Designing a minibinder against a bacterial toxin

The target is the toxin component of a bacterial toxin-antitoxin system.

Target sequence: MRLKILADESVDFRIVTNLMNEGFEVISVLKEYQGIQDREVLELAHRFEALLLTEDKDFGEWVFAHKFRQTSVIFLRYYASEIEHIRRSVIKVLREHNVSLYGKFVVVTVKKIRIREIL

Starting binder: QVDVSEYLKFNVDQLAVILMFLLEKNPDLAEAIMEVIVEKVGKEPYSREDLRDIIEEAFYPSGRDPKLRAEMERLFDEAVKANDEYKARQ

Co-folded model of the target and the binder:
Amino acid sequence: MRLKILADESVDFRIVTNLMNEGFEVISVLKEYQGIQDREVLELAHRFEALLLTEDKDFGEWVFAHKFRQTSVIFLRYYASEIEHIRRSVIKVLREHNVSLYGKFVVVTVKKIRIREIL
Amino acid sequence: QVDVSEYLKFNVDQLAVILMFLLEKNPDLAEAIMEVIVEKVGKEPYSREDLRDIIEEAFYPSGRDPKLRAEMERLFDEAVKANDEYKARQ
Repeated sequence: MRLKILADESVDFRIVTNLMNEGFEVISVLKEYQGIQDREVLELAHRFEALLLTEDKDFGEWVFAHKFRQTSVIFLRYYASEIEHIRRSVIKVLREHNVSLYGKFVVVTVKKIRIREIL
Repeated sequence: QVDVSEYLKFNVDQLAVILMFLLEKNPDLAEAIMEVIVEKVGKEPYSREDLRDIIEEAFYPSGRDPKLRAEMERLFDEAVKANDEYKARQ
């Protein structure tokens, strides 16, 4: 069983490329579905049974506060100067937790990775 | 006059994530959520370390904004006070 990752347009493409080079299955909204709305991205994540990878605060609002609870999310929070560290943190969480990340809301910073049940 | 009734079901860790998304987009609701956090922390035990970790995450990466840093420290101080008072009553 392998993770499927849907990276929305907000994710720095250096991170997307790094994940692909590490052998992860990544679907890039920027490359394949450019210009779709946030709700449509959530629908794609559900359809593909994918973890949504995002830096966009609006997705957190949709998933957590508006009860789109079916979407597994990895939310990245970092300063631009931290790009090299954050991409290693993302790989670490994906390797350590794998399919157990489905149904979770994950916040990744360079300081900590916190994993929560969506509900 | 901010209605927080939909948020009362969440635990403190979940409320901190909600706060993170609201700080810039809806400051009035964010302030109300901080009040809910302090209230809930006053009703069950937390370690000081847990409160620090939860609250710092809510304000990450805003370390360059002194106003948001001050808000974070105020929330932390209030949460610790509320939790200490709860523990003193047990």

All structures and effects here are computed rather than measured, with each mutation judged by comparing predicted interfaces.

What does D13F do to the binder, given that its Asp13 forms salt bridges with target Arg114 and Arg116?

Prediction: The variant underperforms in silico and cannot be placed reliably on the target. The likely cost is losing a negative charge beside two arginines.

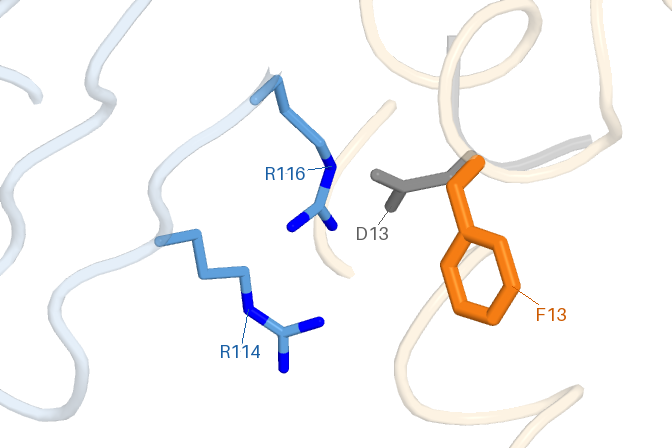
D13F near Arg114 and Arg116, with the old side chain gray, the new one orange and target residues blue. These views use one predicted model apiece and draw its polar contacts as dashes; a bond that most other predictions lack is treated as absent in the text.

What about Y7F/V17I/G63L? Binder Tyr7 has no stable contact, Val17 in helix 2 rests on target Phe105 and Arg116, and Gly63 grazes target Tyr79.

Prediction: Predicted affinity rises, and this becomes the parent sequence. Phe7 stays unengaged, Ile17 also reaches target Phe64, and Leu63 makes a backbone hydrogen bond to target Tyr79. Fuller packing may help, though no mutation is isolated.

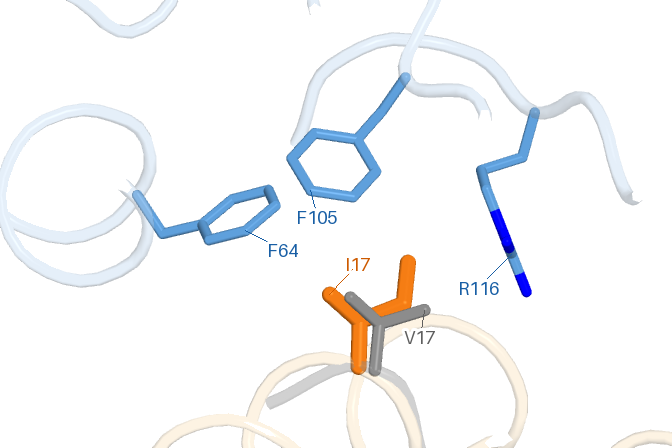
V17I with target Phe64, Phe105 and Arg116.

Binder Glu24 and Asp53 pair with target Lys57 and Lys112, respectively. How does E24A/D53T fare?

Prediction: Predicted binding is far weaker, with no dependable model of the complex. Removing both acids plausibly leaves those lysines without partners.

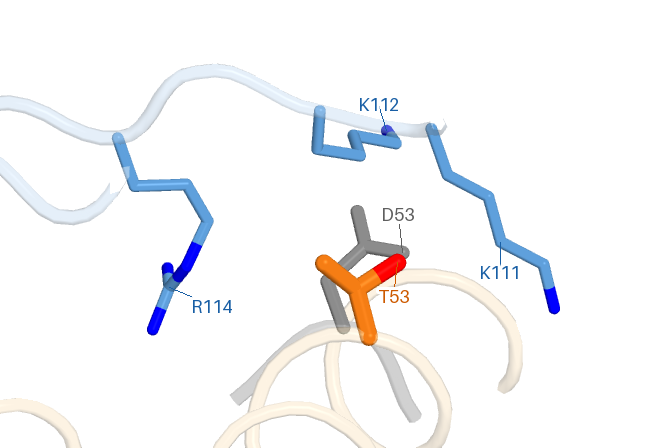
D53T with target Lys111, Lys112 and Arg114.

What follows from I17A/F21M/E57Y? Binder Ile17 and Phe21 cover an aromatic patch including target Phe64 and Phe105, while Glu57 in helix 4 pairs with target Arg114 and Arg116.

Prediction: Predicted affinity falls sharply, and the binder's position becomes uncertain. Lost hydrophobic bulk and lost charge could both contribute.

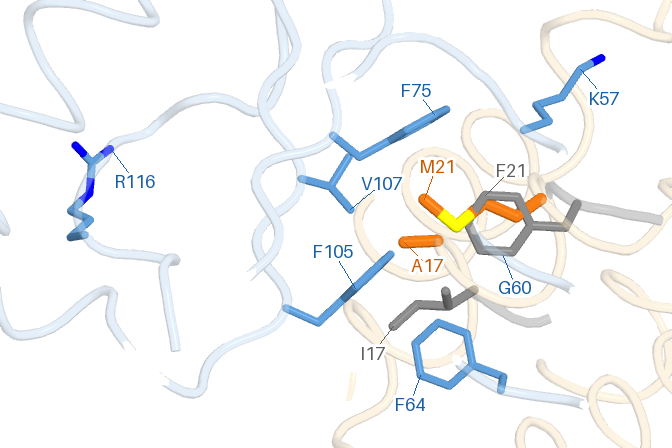
F21M and I17A with target Phe64, Phe75, Phe105 and their neighbours.

How about K25R/E57Q/L63A? Binder Lys25 pairs with target Asp58, Glu57 with the two arginines, and Leu63 has its backbone bond to target Tyr79.

Prediction: The combination is predicted to be deleterious and yields no trustworthy pose. Neutralizing Glu57 is one possible cause, but there are no contacts to check this against.

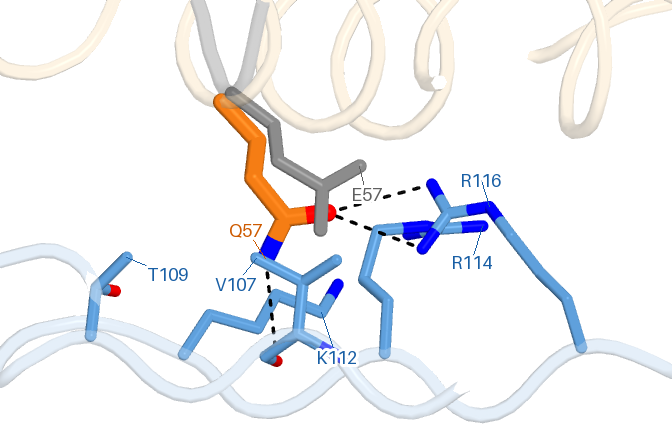
E57Q with target Lys112, Arg114 and Arg116.

Binder Phe10 lies against target Leu119, Glu56 pairs with target Lys111, and Leu63 bonds to target Tyr79. What should we expect of F10Y/E56Q/L63M?

Prediction: Predicted binding is weaker. Tyr10 keeps the packing, but Gln56 loses the salt bridge and Met63 only brushes the target's tyrosine, two losses that may explain the decline.

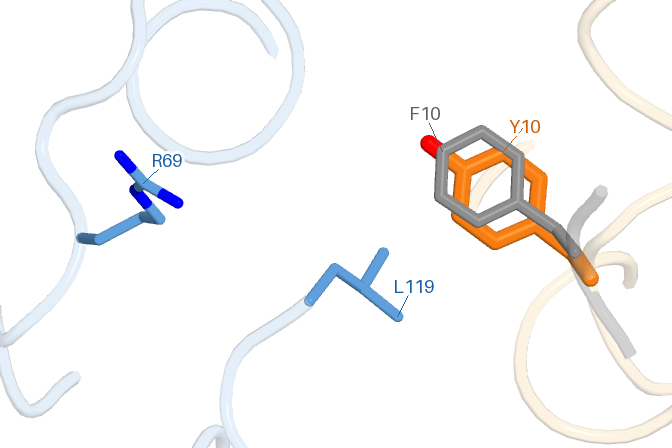
F10Y with target Arg69 and Leu119.

In a binder loop, Pro61 sits against target Arg77, Tyr78 and Tyr79, with a backbone bond to the last. What does P61G do?

Prediction: It underperforms in silico. Gly61 holds no lasting contact, and binder Arg64 comes off target Tyr79. Glycine's flexibility probably loosens the loop in this parent sequence.

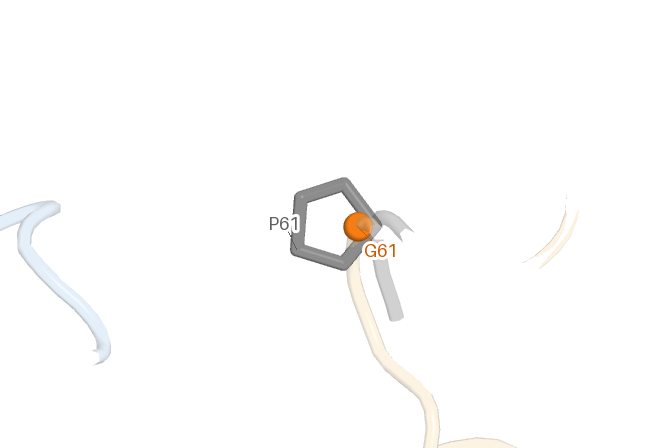
P61G, with the old binder laid onto the new pose and no target residue close enough to draw.

And I17V/E57A/R64E? Binder Ile17 occupies the aromatic patch, Glu57 pairs with the arginines, and Arg64 hydrogen-bonds to target Tyr79 and Ser81.

Prediction: Predicted affinity falls. Val17 retains only target Phe105, Ala57 disengages, and Glu64 leans on target Tyr79 without either hydrogen bond. New packing elsewhere apparently fails to compensate.

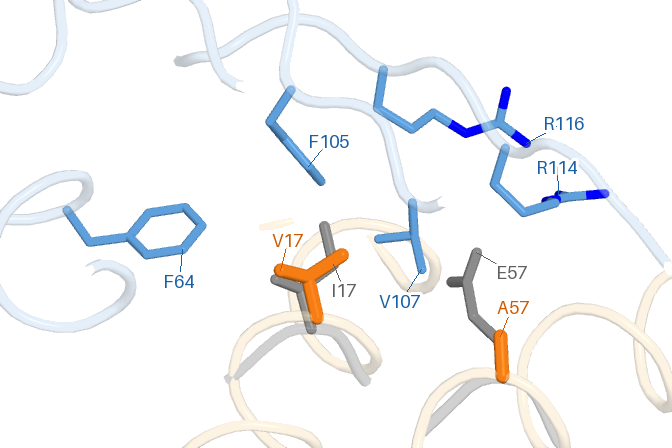
I17V and E57A with target Phe64, Phe105, Arg114 and Arg116.

Binder Gln14 touches target Leu119, Leu29 in helix 3 has no regular partner, and Ser62 skims target Tyr79. Where does Q14D/L29M/S62D lead?

Prediction: The variant outperforms in silico and is carried forward. In a shifted pose, Asp14 forms salt bridges with target Arg114 and Arg116, Asp62 does so with target Lys57 and Arg77, and Met29 meets target Ala65. Binder Glu6 now pairs with target Lys67 and Arg69, and binder Lys9 no longer crowds that arginine. Better charge matching is a reasonable explanation.

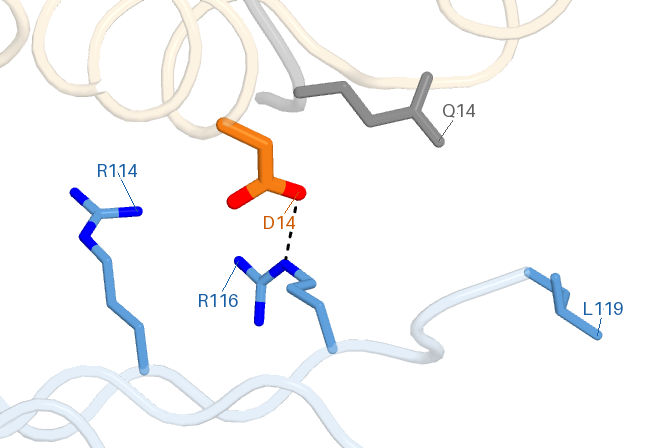
Q14D with target Arg114, Arg116 and Leu119.

Binder Asp50, in helix 4, has no consistent target contact. What comes of D50Y?

Prediction: It is predicted to be deleterious. Tyr50 is equally unengaged, while binder Tyr60 loses target Glu82 and Thr109. Local contacts do not explain this.

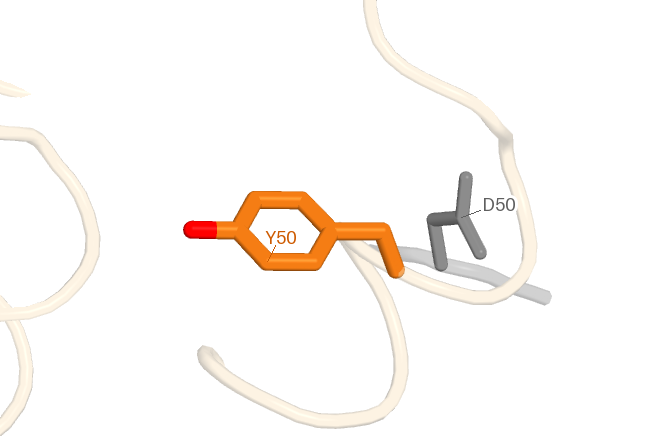
D50Y, with no target residue close enough to draw.

What happens with F21I, where the binder's ring in helix 2 presses against target Lys57, Gly60 and Phe75?

Prediction: Predicted binding is stronger, and the mutation is kept. Ile21 contacts target Gly60, Glu61, Phe75 and Phe105, and binder Phe59 gains a backbone bond to target Arg77. A compact, branched side chain seems to fit this patch better than a ring.

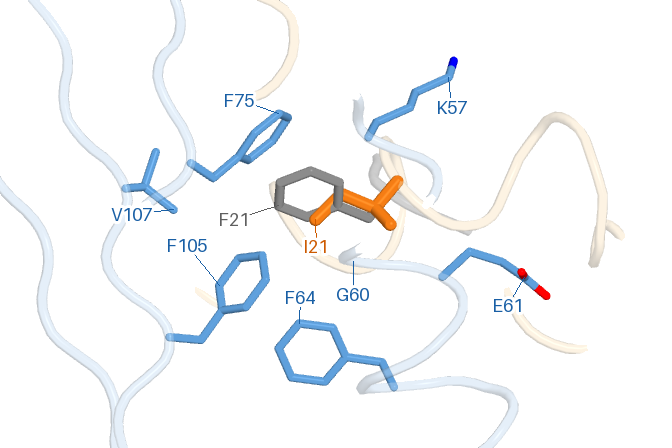
F21I with target Gly60, Glu61, Phe75 and Phe105.

Binder Asp13 now pairs with target Arg114, and Pro61 still lies along target Arg77 to Tyr79. How does D13E/P61G compare?

Prediction: The pair is predicted to be beneficial and joins the parent sequence. Glu13 has no stable contact, Gly61 makes a backbone bond to target Tyr79, and binder Tyr60 gains packing against target Glu82. P61G alone underperformed earlier, so perhaps Asp62 now steadies the loop, or D13E supplies the gain.

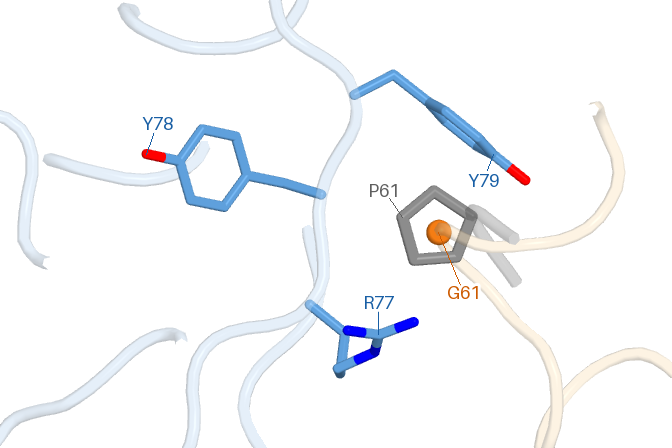
P61G with target Arg77, Tyr78 and Tyr79.

What is the effect of E6Q/D62R, when binder Glu6 pairs with target Arg69, and Asp62 with target Lys57 and Arg77?

Prediction: Predicted affinity falls steeply. Gln6 still hydrogen-bonds to its partner, but Arg62 loses both salt bridges. A positive charge is probably unwelcome between two basic residues.

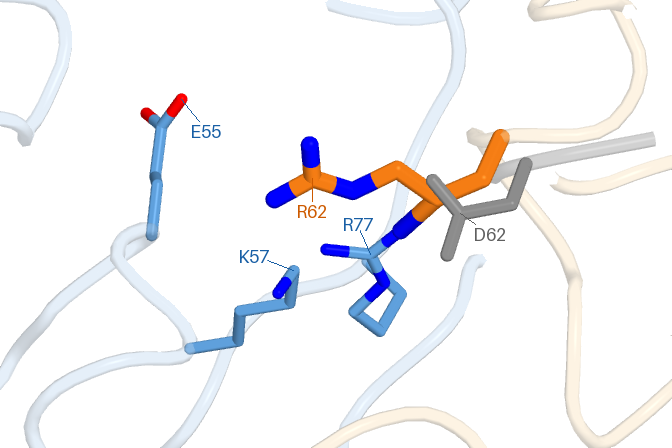
D62R with target Glu55, Lys57 and Arg77.

And E6Q/N11S/E57K? Binder Glu6 and Glu57 pair with target Arg69 and Arg114, respectively, while Asn11 only grazes target Arg116.

Prediction: The variant is predicted to be neutral, so the parent sequence stays. Gln6 hydrogen-bonds to target Arg69 and the Phe64 backbone, and binder Lys57 lies against target Arg114. A new salt bridge from binder Glu24 to target Lys57 may offset the losses. Tolerance of E6Q here points toward D62R as the previous variant's problem.

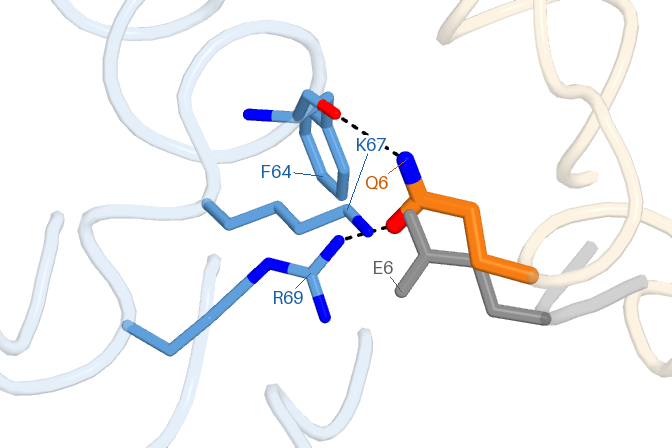
E6Q with target Phe64, Lys67 and Arg69.

Binder Lys9 in helix 1 just reaches target Leu119, and Asp50 remains without a partner. What does K9M/D50Y bring?

Prediction: It outperforms in silico and becomes the parent sequence. Neither new residue holds a contact, although binder Lys25 gains packing against target Glu61. The contacts offer little explanation, and because D50Y underperformed in a different background, K9M cannot safely take the credit.

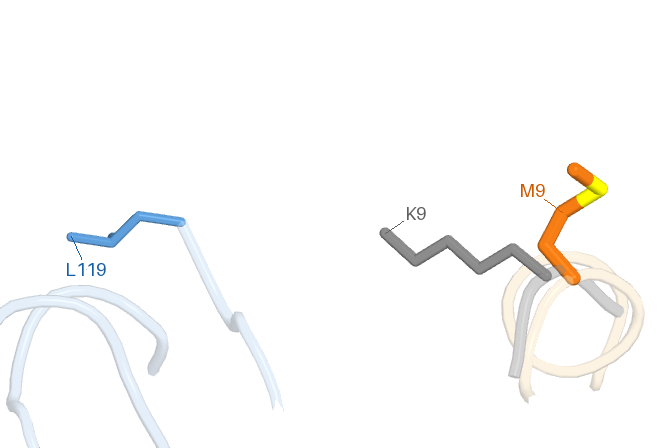
K9M with target Leu119.

What about D14N/E57D, with binder Asp14 now paired to target Arg116 and Glu57 to target Lys112?

Prediction: Predicted binding is much weaker. Asn14 keeps its packing but loses the salt bridge, Asp57 pairs with target Lys112 and Arg114, and binder Tyr60 loses packing against target Tyr78, Glu82 and Val110. The missing charge and the disturbed loop may both matter.

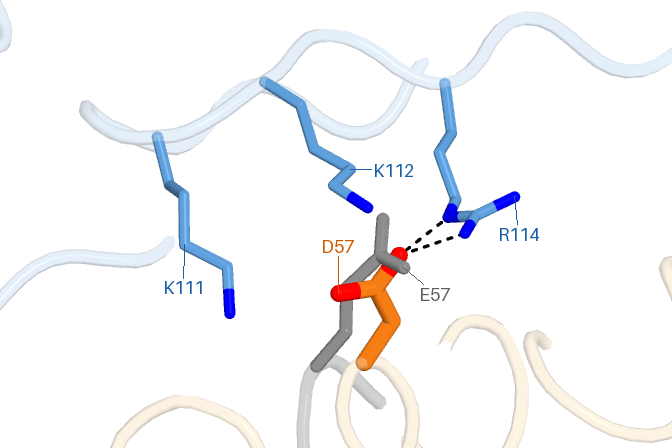
E57D with target Lys111, Lys112 and Arg114.

The best design therefore carries Y7F/K9M/D13E/Q14D/V17I/F21I/L29M/D50Y/P61G/S62D/G63L. It far outperforms the starting binder in silico, and its interface is modelled with confidence.

Final binder: QVDVSEFLMFNVEDLAIILMILLEKNPDMAEAIMEVIVEKVGKEPYSREYLRDIIEEAFYGDLRDPKLRAEMERLFDEAVKANDEYKARQ

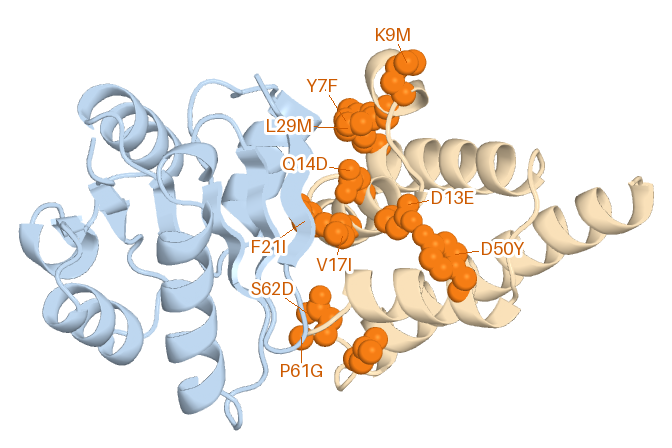
The final complex, with the target pale blue, the binder pale orange and side chains that differ from the start as orange spheres.

What, then, does this target want? The predictions favor branched hydrophobic side chains on binder helix 2: Ile21 against target Phe64, Phe75 and Phe105, supported by binder Ile17 and Ile18. Around them they favor complementary charges, with binder Asp14 facing target Arg116, Asp62 facing target Lys57 and Arg77, Glu24 facing target Lys57, and Lys25 facing target Asp58. The acids at binder positions 6 and 57 appear more negotiable. In the binder's loop, they favor aromatic Tyr60 against target Tyr78, Tyr79 and Glu82, with backbone bonds from positions 61 and 63 to target Tyr79.

The predictions disfavor phenylalanine at binder position 13, and combinations that put a positive charge at 62, neutralize 14 or 24, or shrink 17. Glycine at 61 and tyrosine at 50 depend on the surrounding sequence, so neither should be assumed to transfer to another binder.